Substitutions in an antibody Fv against a staphylococcal replication associated protein

The starting design is an antibody Fv that sits against a largely helical face of the replication associated protein of Staphylococcus haemolyticus. Nothing here rests on measurement: every structure and every outcome is computed.

Target sequence: MKSVKEISEELEVSKQTVFNNIKRLNIETVKQDNTSFIKNDVDVEKIIQRVIRNKKKYGFESANVSSEKVKTDNKKKRI

Starting design: VH: QVQLVQSGGGVVQPGRSLKLSCLASGYTIGDYSMNWVKQRPGRGLEWIGRIAAGDDTIHYNQDFKDRFTISRDKSKNTLYLQMNSLRPEDTAVYYCARSELISLADWGQGTLVTVSS VL: DIQMTQSPSTLSASVGDRVTITCKASENIIIYLSWYQQKPGKAPKLLIYGASFLETGVPSRFSGSGSGTDFTLTISSLQPDDFATYYCGQSLNLPITFGQGTKVEVK

Computed backbone of the complex, before any changes:
């Protein structure tokens, strides 16, 4: 059983990104102590594959970090 | 273009210290988890540790935790490995590597450290 | 720690051969598996990540498959540039661990 938090950290994306992919795949989650889990490995595999495909498509966005400083620097480069 | 350029190696006697550097270009070093990997001559790869993107949490392979320290200077876009109390078995090429998508996607050229009396 | 075991340790092959290297994990690692190529005096180079995703710039003759504990790297038609040592590595659990390597050499 893998948590959404663990998957997000391992893929270096936000938890919201992982949740969006879970929703798109119609995968069920189990909630324990304020943490969402994926029950089986097949579903974890599907989530990882979809997140990877989407992240490669938008590969110029940096790893998912919560720092406002990092996000500001990325926007400066685009201008 | 992502590049990792390493420096700081050399020949030292047992018990001495070395600090290795890994200069990143083409990205901001704090945005990705960064790793150190050891390869003894003619041998396989051994992960030393990782400094995480964002909060700089550090995880070490237990074999290195008491003697090696990972750090990062974001103002210089540089990753460091401080190696203390060096032993002959620490003789190896040391690589820095950037994590991306559950893999070690980008590697520095390697730095040779030789520990001999 | 998760042990990664590669087979074979050494493989002799000719240009044009189909080459298959296997990697077995001591625990279920789902698809947290990568393949790396290394030539003497050079750094490892990522080939495959997530068990089956081809890294940018890697020739399409390389492919990866598997999930769980059993993984395969395939080179569909070996080229002169492909003589090297190959490593699998898992990133599900820390410490990150690698297979012992497979040397692909000229027959």
């Amino acid at each position: 059983m893998k948590s959404v938090k663990e998957i997000s950290e391992e893929l270096e994306v936000s938890k919201q990104t992982v949740f969006n992919n879970i929703k798109r795949l119609n995968i069920e989650t189990v909630k324990q102590d304020n943490t969402s889990f994926i029950k089986n490995d097949v579903d974890v595999e599907k989530i990882i594959q979809r997140v990877i495909r989407n992240k490669k498509k938008y590969g110029f966005e940096s790893a998912n970090v919560s720092s406002e400083k990092v996000k500001t620097d990325n926007k400066k480069k685009r201008i | 273009q992502v590049q990792l350029v390493q420096s700081g190696g050399g020949v030292v006697q047992p018990g001495r210290s070395l600090k290795l550097s890994c200069l990143a270009s083409g990205y901001t070093i704090g945005d990705y988890s960064m790793n150190w990997v050891k390869q003894r001559p003619g041998r396989g790869l051994e992960w030393i540790g990782r400094i995480a993107a964002g909060d700089d949490t550090i995880h070490y392979n237990q074999d290195f935790k008491d003697r090696f320290t990972i750090s990062r200077d974001k103002s210089k876009n540089t990753l460091y490995l401080q190696m203390n109390s060096l032993r002959p078995e620490d003789t190896a090429v040391y690589y820095c590597a950037r994590s991306e998508l559950i893999s070690l996607a980008d590697w520095g050229q390697g730095t040779l450290v030789t520990v001999s009396s | 720690d998760i042990q990664m075991t590669q087979s074979p340790s050494t493989l002799s092959a000719s240009v044009g051969d189909r080459v298959t290297i296997t990697c077995k994990a001591s625990e279920n690692i789902i698809i947290y598996l990568s393949w790396y190529q290394q030539k003497p005096g050079k750094a490892p180079k990522l080939l495959i990540y997530g068990a089956s995703f081809l890294e940018t710039g890697v020739p399409s003759r390389f492919s990866g498959s598997g999930s769980g504990t059993d993984f395969t790297l395939t080179i569909s038609s070996l080229q002169p540039d492909d003589f090297a040592t190959y490593y699998c590595g898992q990133s599900l659990n820390l410490p990150i661990t690698f297979g012992q390597g497979t040397k692909v050499e000229v027959k």

Binder residues carry H: for the heavy chain or L: for the light chain, and residues without a prefix belong to the target. Numbering runs sequentially along each chain and follows no antibody scheme.

The light chain makes most of the starting contacts. In CDR-L1, L:Asn28 hydrogen-bonds to Asp41, L:Ile30 rests on Asp41, Val44 and Glu45, and L:Ile31 lies against Glu45, Ile48 and Gln49. L:Tyr32 touches Ile48 and Glu10, forming a hydrogen bond to the latter. The framework residue L:Tyr49 meets Ile52, while in CDR-L2, L:Phe53 covers Gln49, Ile52 and Arg53, and the backbone of L:Leu54 hydrogen-bonds to Lys56. From the heavy chain, H:Ser33 in CDR-H1 hydrogen-bonds to Glu12, and CDR-H3 sets H:Leu101 against Lys55 and H:Ile102 against Glu10 and Leu11.

Each mutant is made from, and compared with, the best design so far, called the template.

1. Can the mutant with H:L101W, L:Y32E and L:F53N out-bind the template? No, it is predicted to fall far short. It has no reliable modelled pose, so only the old contacts can guide an explanation. Glutamate in place of L:Tyr32 would bring a negative charge toward Glu10, asparagine would lose the ring that covers Ile52, and tryptophan might crowd Lys55. Any of these could be responsible, and none is kept.

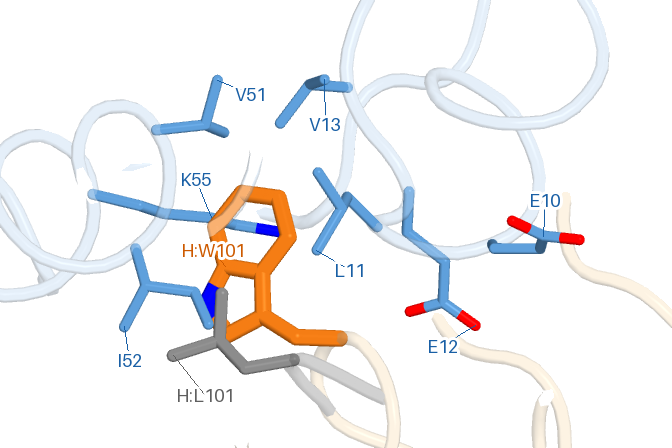
H:L101W is laid onto the template's pose near Leu11, Ile52 and Lys55, with the old side chain gray, the new one orange and target residues blue. Each close-up shows one of several predicted models, with close polar atoms joined by dashes; the text goes by what most predictions agree on, which may be fewer bonds.

2. Do H:G54A, H:I102V and L:I31P leave the binder's affinity intact? No, predicted affinity drops. The shorter H:Val102 keeps Leu11 but loses Glu10, and H:Ala54 in CDR-H2 only grazes Ala63 and Asn64. L:Pro31 retains the isoleucine's partners, yet L:Asn28 loses its bond to Asp41 and L:Ile30 leaves Val44, which suggests that proline's constrained backbone disturbs the loop. L:Tyr32 gains Leu11 and L:Glu55 forms a salt bridge with Lys56, but these do not make up the loss, and the template stands.

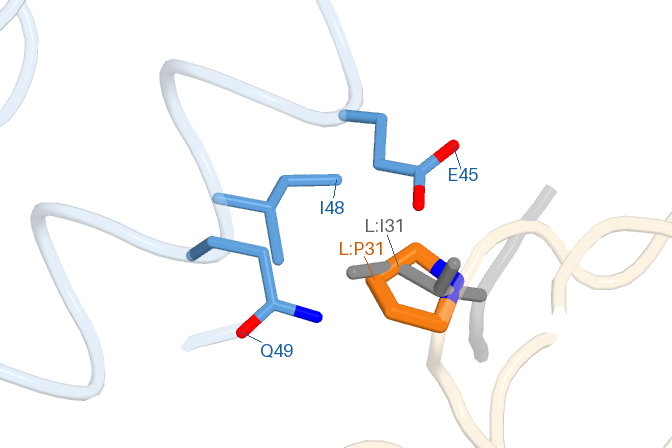
L:I31P is shown with Glu45, Ile48 and Gln49.

3. If H:G30K, L:G50E and L:L54M were made, would you call the result a stronger or weaker binder? Much weaker, by prediction, and no dependable pose emerges. L:Gly50 in CDR-L2 lies just within reach of Ile52, so glutamate may force bulk and charge against a hydrophobic side chain. H:Gly30 in CDR-H1 has no lasting contact and L:Leu54 bonds through its backbone, making those sites less obvious suspects. All three substitutions are dropped.

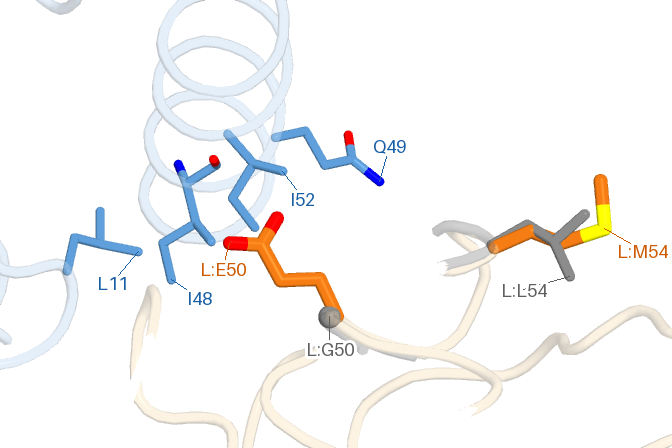
L:G50E and L:L54M are laid onto the template's pose, with Leu11, Ile48, Gln49 and Ile52.

4. If the binder carried H:A53Q and H:I102Y, would its binding get stronger? No, it is expected to weaken instead. H:Gln53 in CDR-H2 gains a contact with Glu12, and H:Tyr102 keeps Leu11 while trading Glu10 for Ile52. The binder shifts, perhaps to accommodate the ring. L:Ile30 reaches Ile48, L:Tyr32 reaches Leu11 and L:Leu92 reaches Glu10, but CDR-L1 again loses Val44 and its hydrogen bond to Asp41. The template is unchanged.

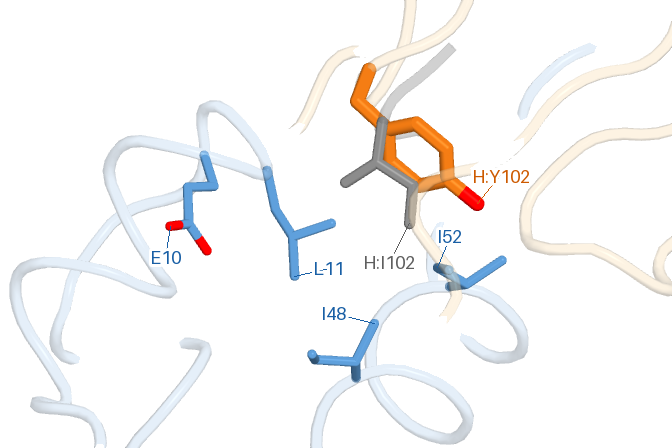
H:I102Y is shown among Glu10, Leu11, Ile48 and Ile52.

5. Do L:I31H and L:F53W strengthen or weaken the complex? They are predicted to weaken it greatly, and the mutant cannot be placed with confidence. Both original residues lie against the same target helix and share Gln49. Histidine is more polar than isoleucine and tryptophan is larger than phenylalanine, so either may spoil a close fit. Neither is kept.

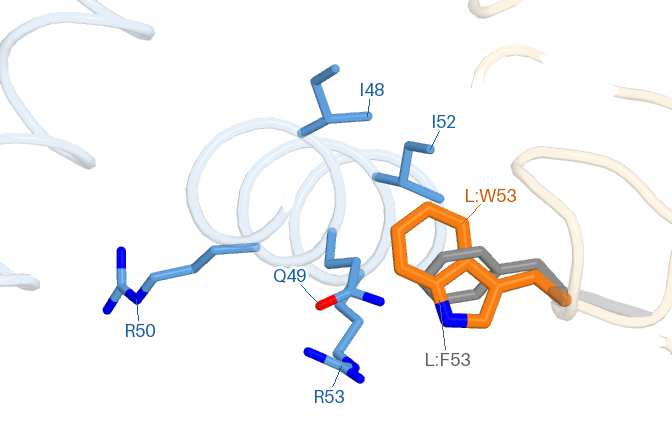
L:F53W is laid onto the template's pose beside Gln49, Ile52 and Arg53.

6. Can the mutant with H:G30T and H:I102L out-bind the template? Yes, it can, by a large predicted margin. H:Leu102 touches Glu10 and Leu11 as isoleucine does, and its neighbour H:Leu101 now meets Leu11 too, although H:Glu100 comes close to the like charge of Glu12. Leucine branches farther from the backbone and may let CDR-H3 settle more snugly around Leu11. H:Thr30 makes no stable contact, but an indirect contribution cannot be excluded. Both substitutions enter the template.

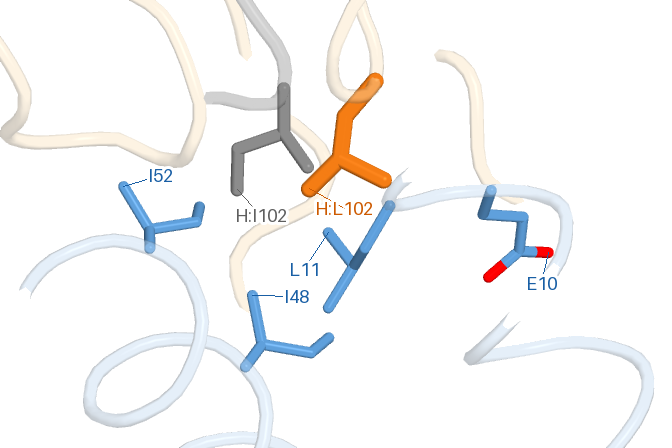
H:I102L is shown with Glu10, Leu11, Ile48 and Ile52.

7. Do L:I30A, L:Y49R and L:F53L leave affinity intact? No, computed affinity drops steeply, and the pose is uncertain. Alanine would remove most of the side chain resting on Asp41, Val44 and Glu45. The other substitutions take away the aromatic rings around Ile52, and arginine adds a positive charge near Lys56. Lost hydrophobic cover is a plausible cause, and the template stays as it is.

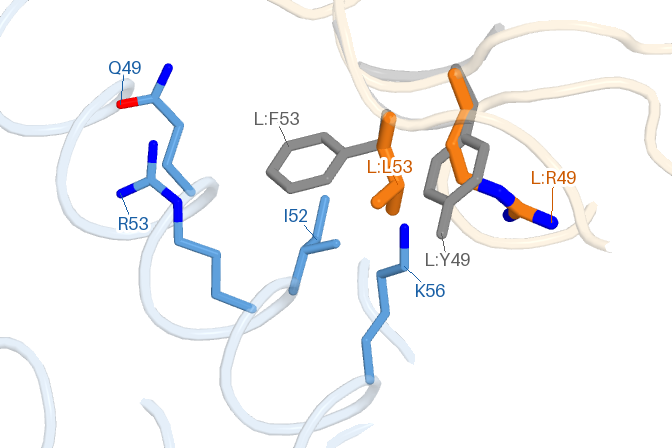
L:F53L and L:Y49R are laid onto the template's pose near Gln49, Ile52, Arg53 and Lys56.

8. If H:A53P and H:E100D were made, would the result be a stronger or weaker binder? Weaker, as modelled. The shorter H:Asp100 keeps the negative charge but only brushes Glu12 and Lys55, and H:Pro53, like the alanine before it, has no regular partner. These contacts do not explain the loss. Both substitutions are set aside.

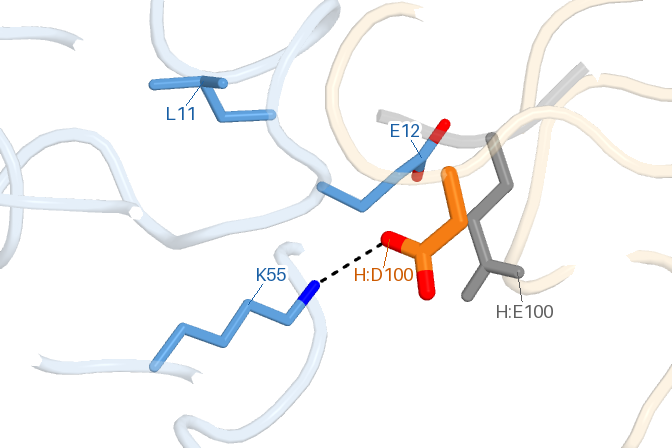
H:E100D is shown with Leu11, Glu12 and Lys55.

9. If the binder carried H:L102Y and L:I31R, would it bind more strongly? No, predicted binding weakens sharply, leaving no trustworthy pose. H:Leu102 lies on Glu10 and Leu11, and L:Ile31 on Glu45 and Ile48. Arginine could in principle pair with Glu45, but both replacements may be too large and polar for sites that hold compact aliphatic side chains. Neither is carried forward.

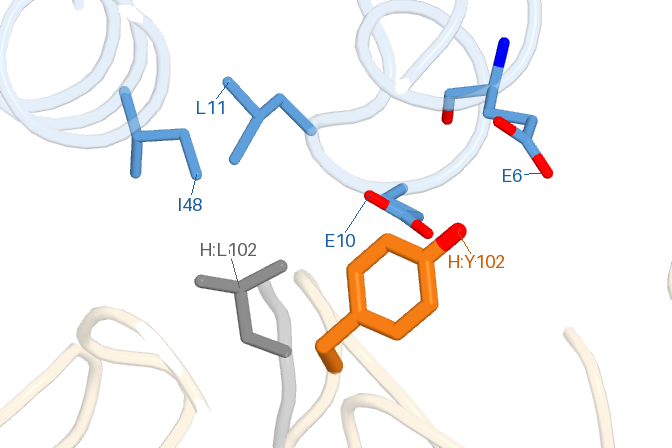
H:L102Y is laid onto the template's pose near Glu6, Glu10, Leu11 and Ile48.

10. Do H:A53Y, H:L102K and L:N28V strengthen or weaken the complex? They weaken it greatly in the prediction. H:Lys102 touches Glu10 without a salt bridge and gives up Leu11, as does H:Leu101. L:Val28 cannot make asparagine's side-chain hydrogen bond to Asp41, and H:Tyr53 finds no partner. The binder moves, taking H:Leu101 to Lys56 and L:Ile30 from Asp41 to Lys2 and Ile48. Losing hold of Leu11 and Asp41 probably matters, and the template stands.

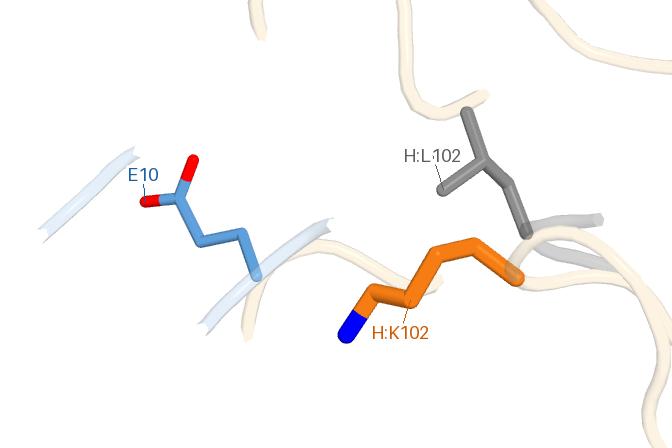
H:L102K is shown beside Glu10, with the unmutated binder laid onto the mutant's pose.

11. Can the mutant with H:A53H, H:L101I and L:Y49L out-bind the template? No, the prediction is roughly a tie. H:Ile101 exchanges Leu11 for Ile52 and Lys55, while L:Leu49 preserves the contact with Ile52, suggesting that this position need not be aromatic. H:His53 reaches Glu12, H:Ser33 recovers a hydrogen bond to Glu12 that the template has lost, and H:Glu100 leaves Glu12 for a salt bridge with Lys55. These gains may offset the lost contact with Leu11. The template is retained.

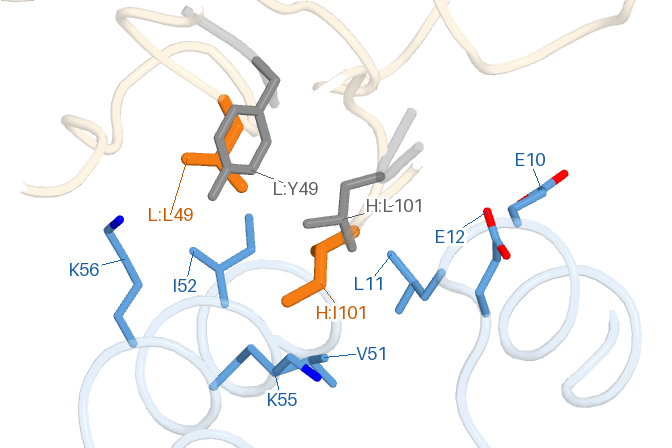
H:L101I and L:Y49L are shown with Leu11, Ile52, Lys55 and Lys56.

12. Do L:I31R and L:Y49D leave affinity intact? No, it is predicted to fall a long way, and no convincing pose is found. The new charges look complementary to Glu45 and Lys56, but the residues they replace cover Ile48 and Ile52. Burying charge against those hydrophobic groups probably costs more than ion pairing could return. Both substitutions are discarded.

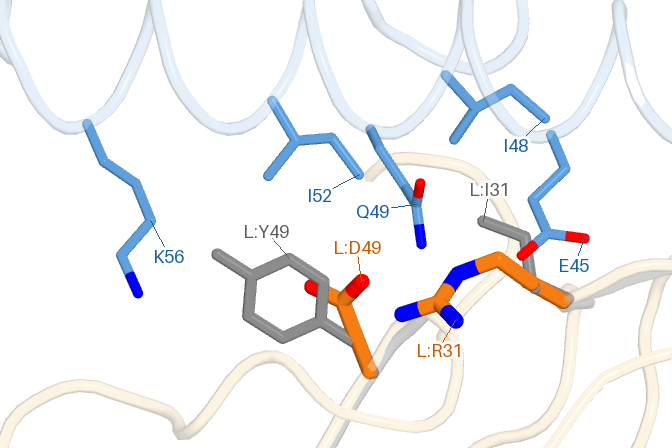
L:I31R and L:Y49D are laid onto the template's pose along Glu45, Ile48, Gln49, Ile52 and Lys56.

13. If H:Y32F and H:S33G were made, would you call the result a stronger or weaker binder? Stronger, according to the prediction. In the template, H:Tyr32 of CDR-H1 touches Glu12 and Lys71 and hydrogen-bonds to the lysine. Phenylalanine lacks the hydroxyl and keeps only Glu12, while neither H:Ser33 nor H:Gly33 holds a lasting contact. The pose shifts and the backbone of H:Leu101 gains a hydrogen bond to Glu12, perhaps because the trimmed side chains leave more room. The pair joins the template, with no way to divide the credit.

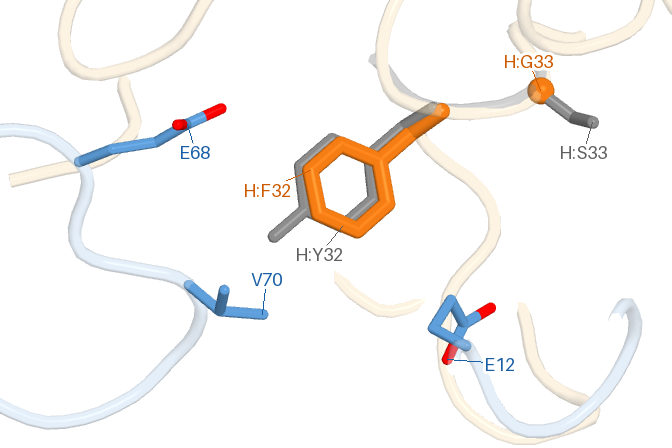
H:Y32F and H:S33G are shown with Glu12, Glu68 and Val70, the unmutated binder being laid onto the mutant's pose.

14. If the binder carried H:D31H and H:L102K, would its binding get stronger? No, it is expected to become far weaker. H:Lys102 only skims Glu10 and Leu11, and H:His31 in CDR-H1 is as unengaged as the aspartate. As the binder moves, H:Phe32 loses Glu12 and H:Leu101 loses both Leu11 and its bond to Glu12. H:Leu101 meets Lys56 instead, and L:Ile30 gains Lys2 and Ile48. The same new contacts appear in mutant 10, which points to the shared lysine as the likely cause. The template stays.

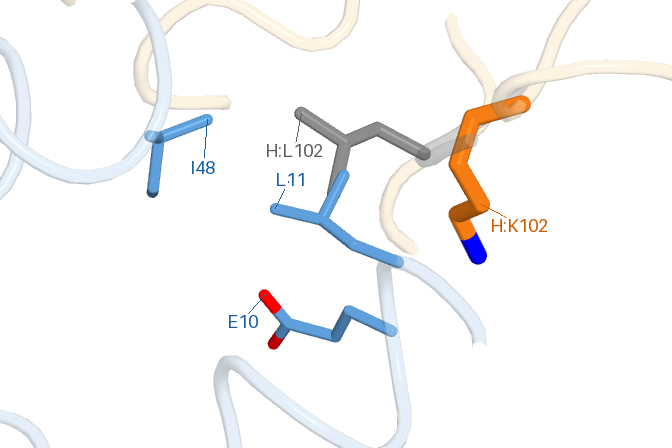
H:L102K is shown with Glu10, Leu11 and Ile48.

15. Do H:G54Q, H:E100G and L:T56S strengthen or weaken the complex? They are predicted to strengthen it. H:Gly100 hardly touches Glu12 and removes the negative charge beside it. In the shifted pose, H:Leu101 rests against Glu12 in place of its backbone hydrogen bond, and H:Leu102 releases Glu10. Positions H:54 and L:56 have no stable contact before or after. Relief of repulsion is a reasonable inference, consistent with the lack of benefit when aspartate keeps the charge in mutant 8, but no substitution is isolated here. All three are kept.

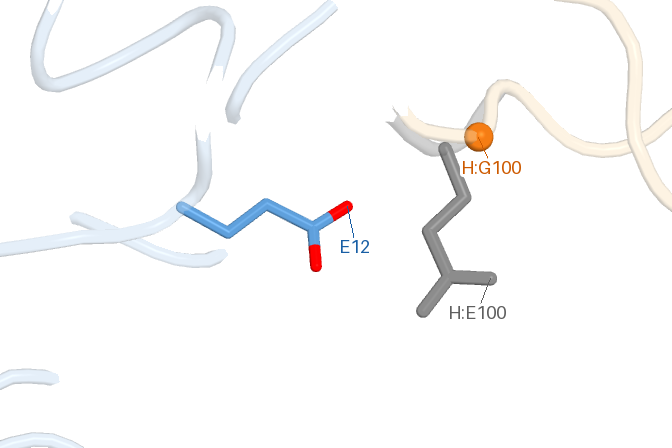
H:E100G is shown beside Glu12, with the unmutated binder laid onto the mutant's pose.

The best design overall is mutant 15, which carries H:G30T, H:Y32F, H:S33G, H:G54Q, H:E100G, H:I102L and L:T56S. It is predicted to bind far better than the starting design, and its interface is modelled with confidence.

Final design: VH: QVQLVQSGGGVVQPGRSLKLSCLASGYTITDFGMNWVKQRPGRGLEWIGRIAAQDDTIHYNQDFKDRFTISRDKSKNTLYLQMNSLRPEDTAVYYCARSGLLSLADWGQGTLVTVSS VL: DIQMTQSPSTLSASVGDRVTITCKASENIIIYLSWYQQKPGKAPKLLIYGASFLESGVPSRFSGSGSGTDFTLTISSLQPDDFATYYCGQSLNLPITFGQGTKVEVK

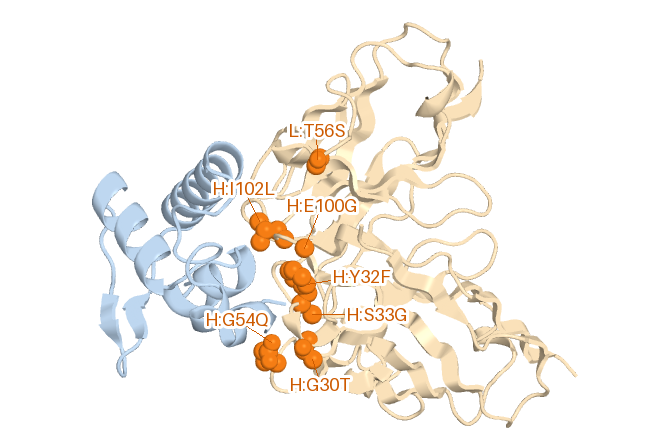
The whole final complex is shown with the target pale blue, the binder pale orange and the side chains that differ from the start as orange spheres.

The predictions favor a binder that covers the target's hydrophobic Leu11, Ile48 and Ile52 with uncharged, well-fitting side chains and places hydrogen bonds around them. On the light chain, that means aliphatic L:Ile30 and L:Ile31 along the helix from Asp41 to Ile48, the ring and hydroxyl of L:Tyr32 at Ile48 and Glu10, and L:Phe53 with a hydrophobic residue at L:49 over Ile52. L:Asn28 and the backbone of L:Leu54 supply hydrogen bonds to Asp41 and Lys56. On the heavy chain, the favored arrangement has leucines at H:101 and H:102 against Leu11, phenylalanine at H:32 against Glu12, and glycines at H:33 and H:100.

The predictions disfavor lysine or tyrosine at H:102, proline or bulky polar residues at L:31, replacements for L:Phe53, and new charges at L:31, L:32, L:49 or L:50, even where an opposite charge lies nearby. Because every mutant combines substitutions, these preferences are inferences, firmest where the same pattern recurs.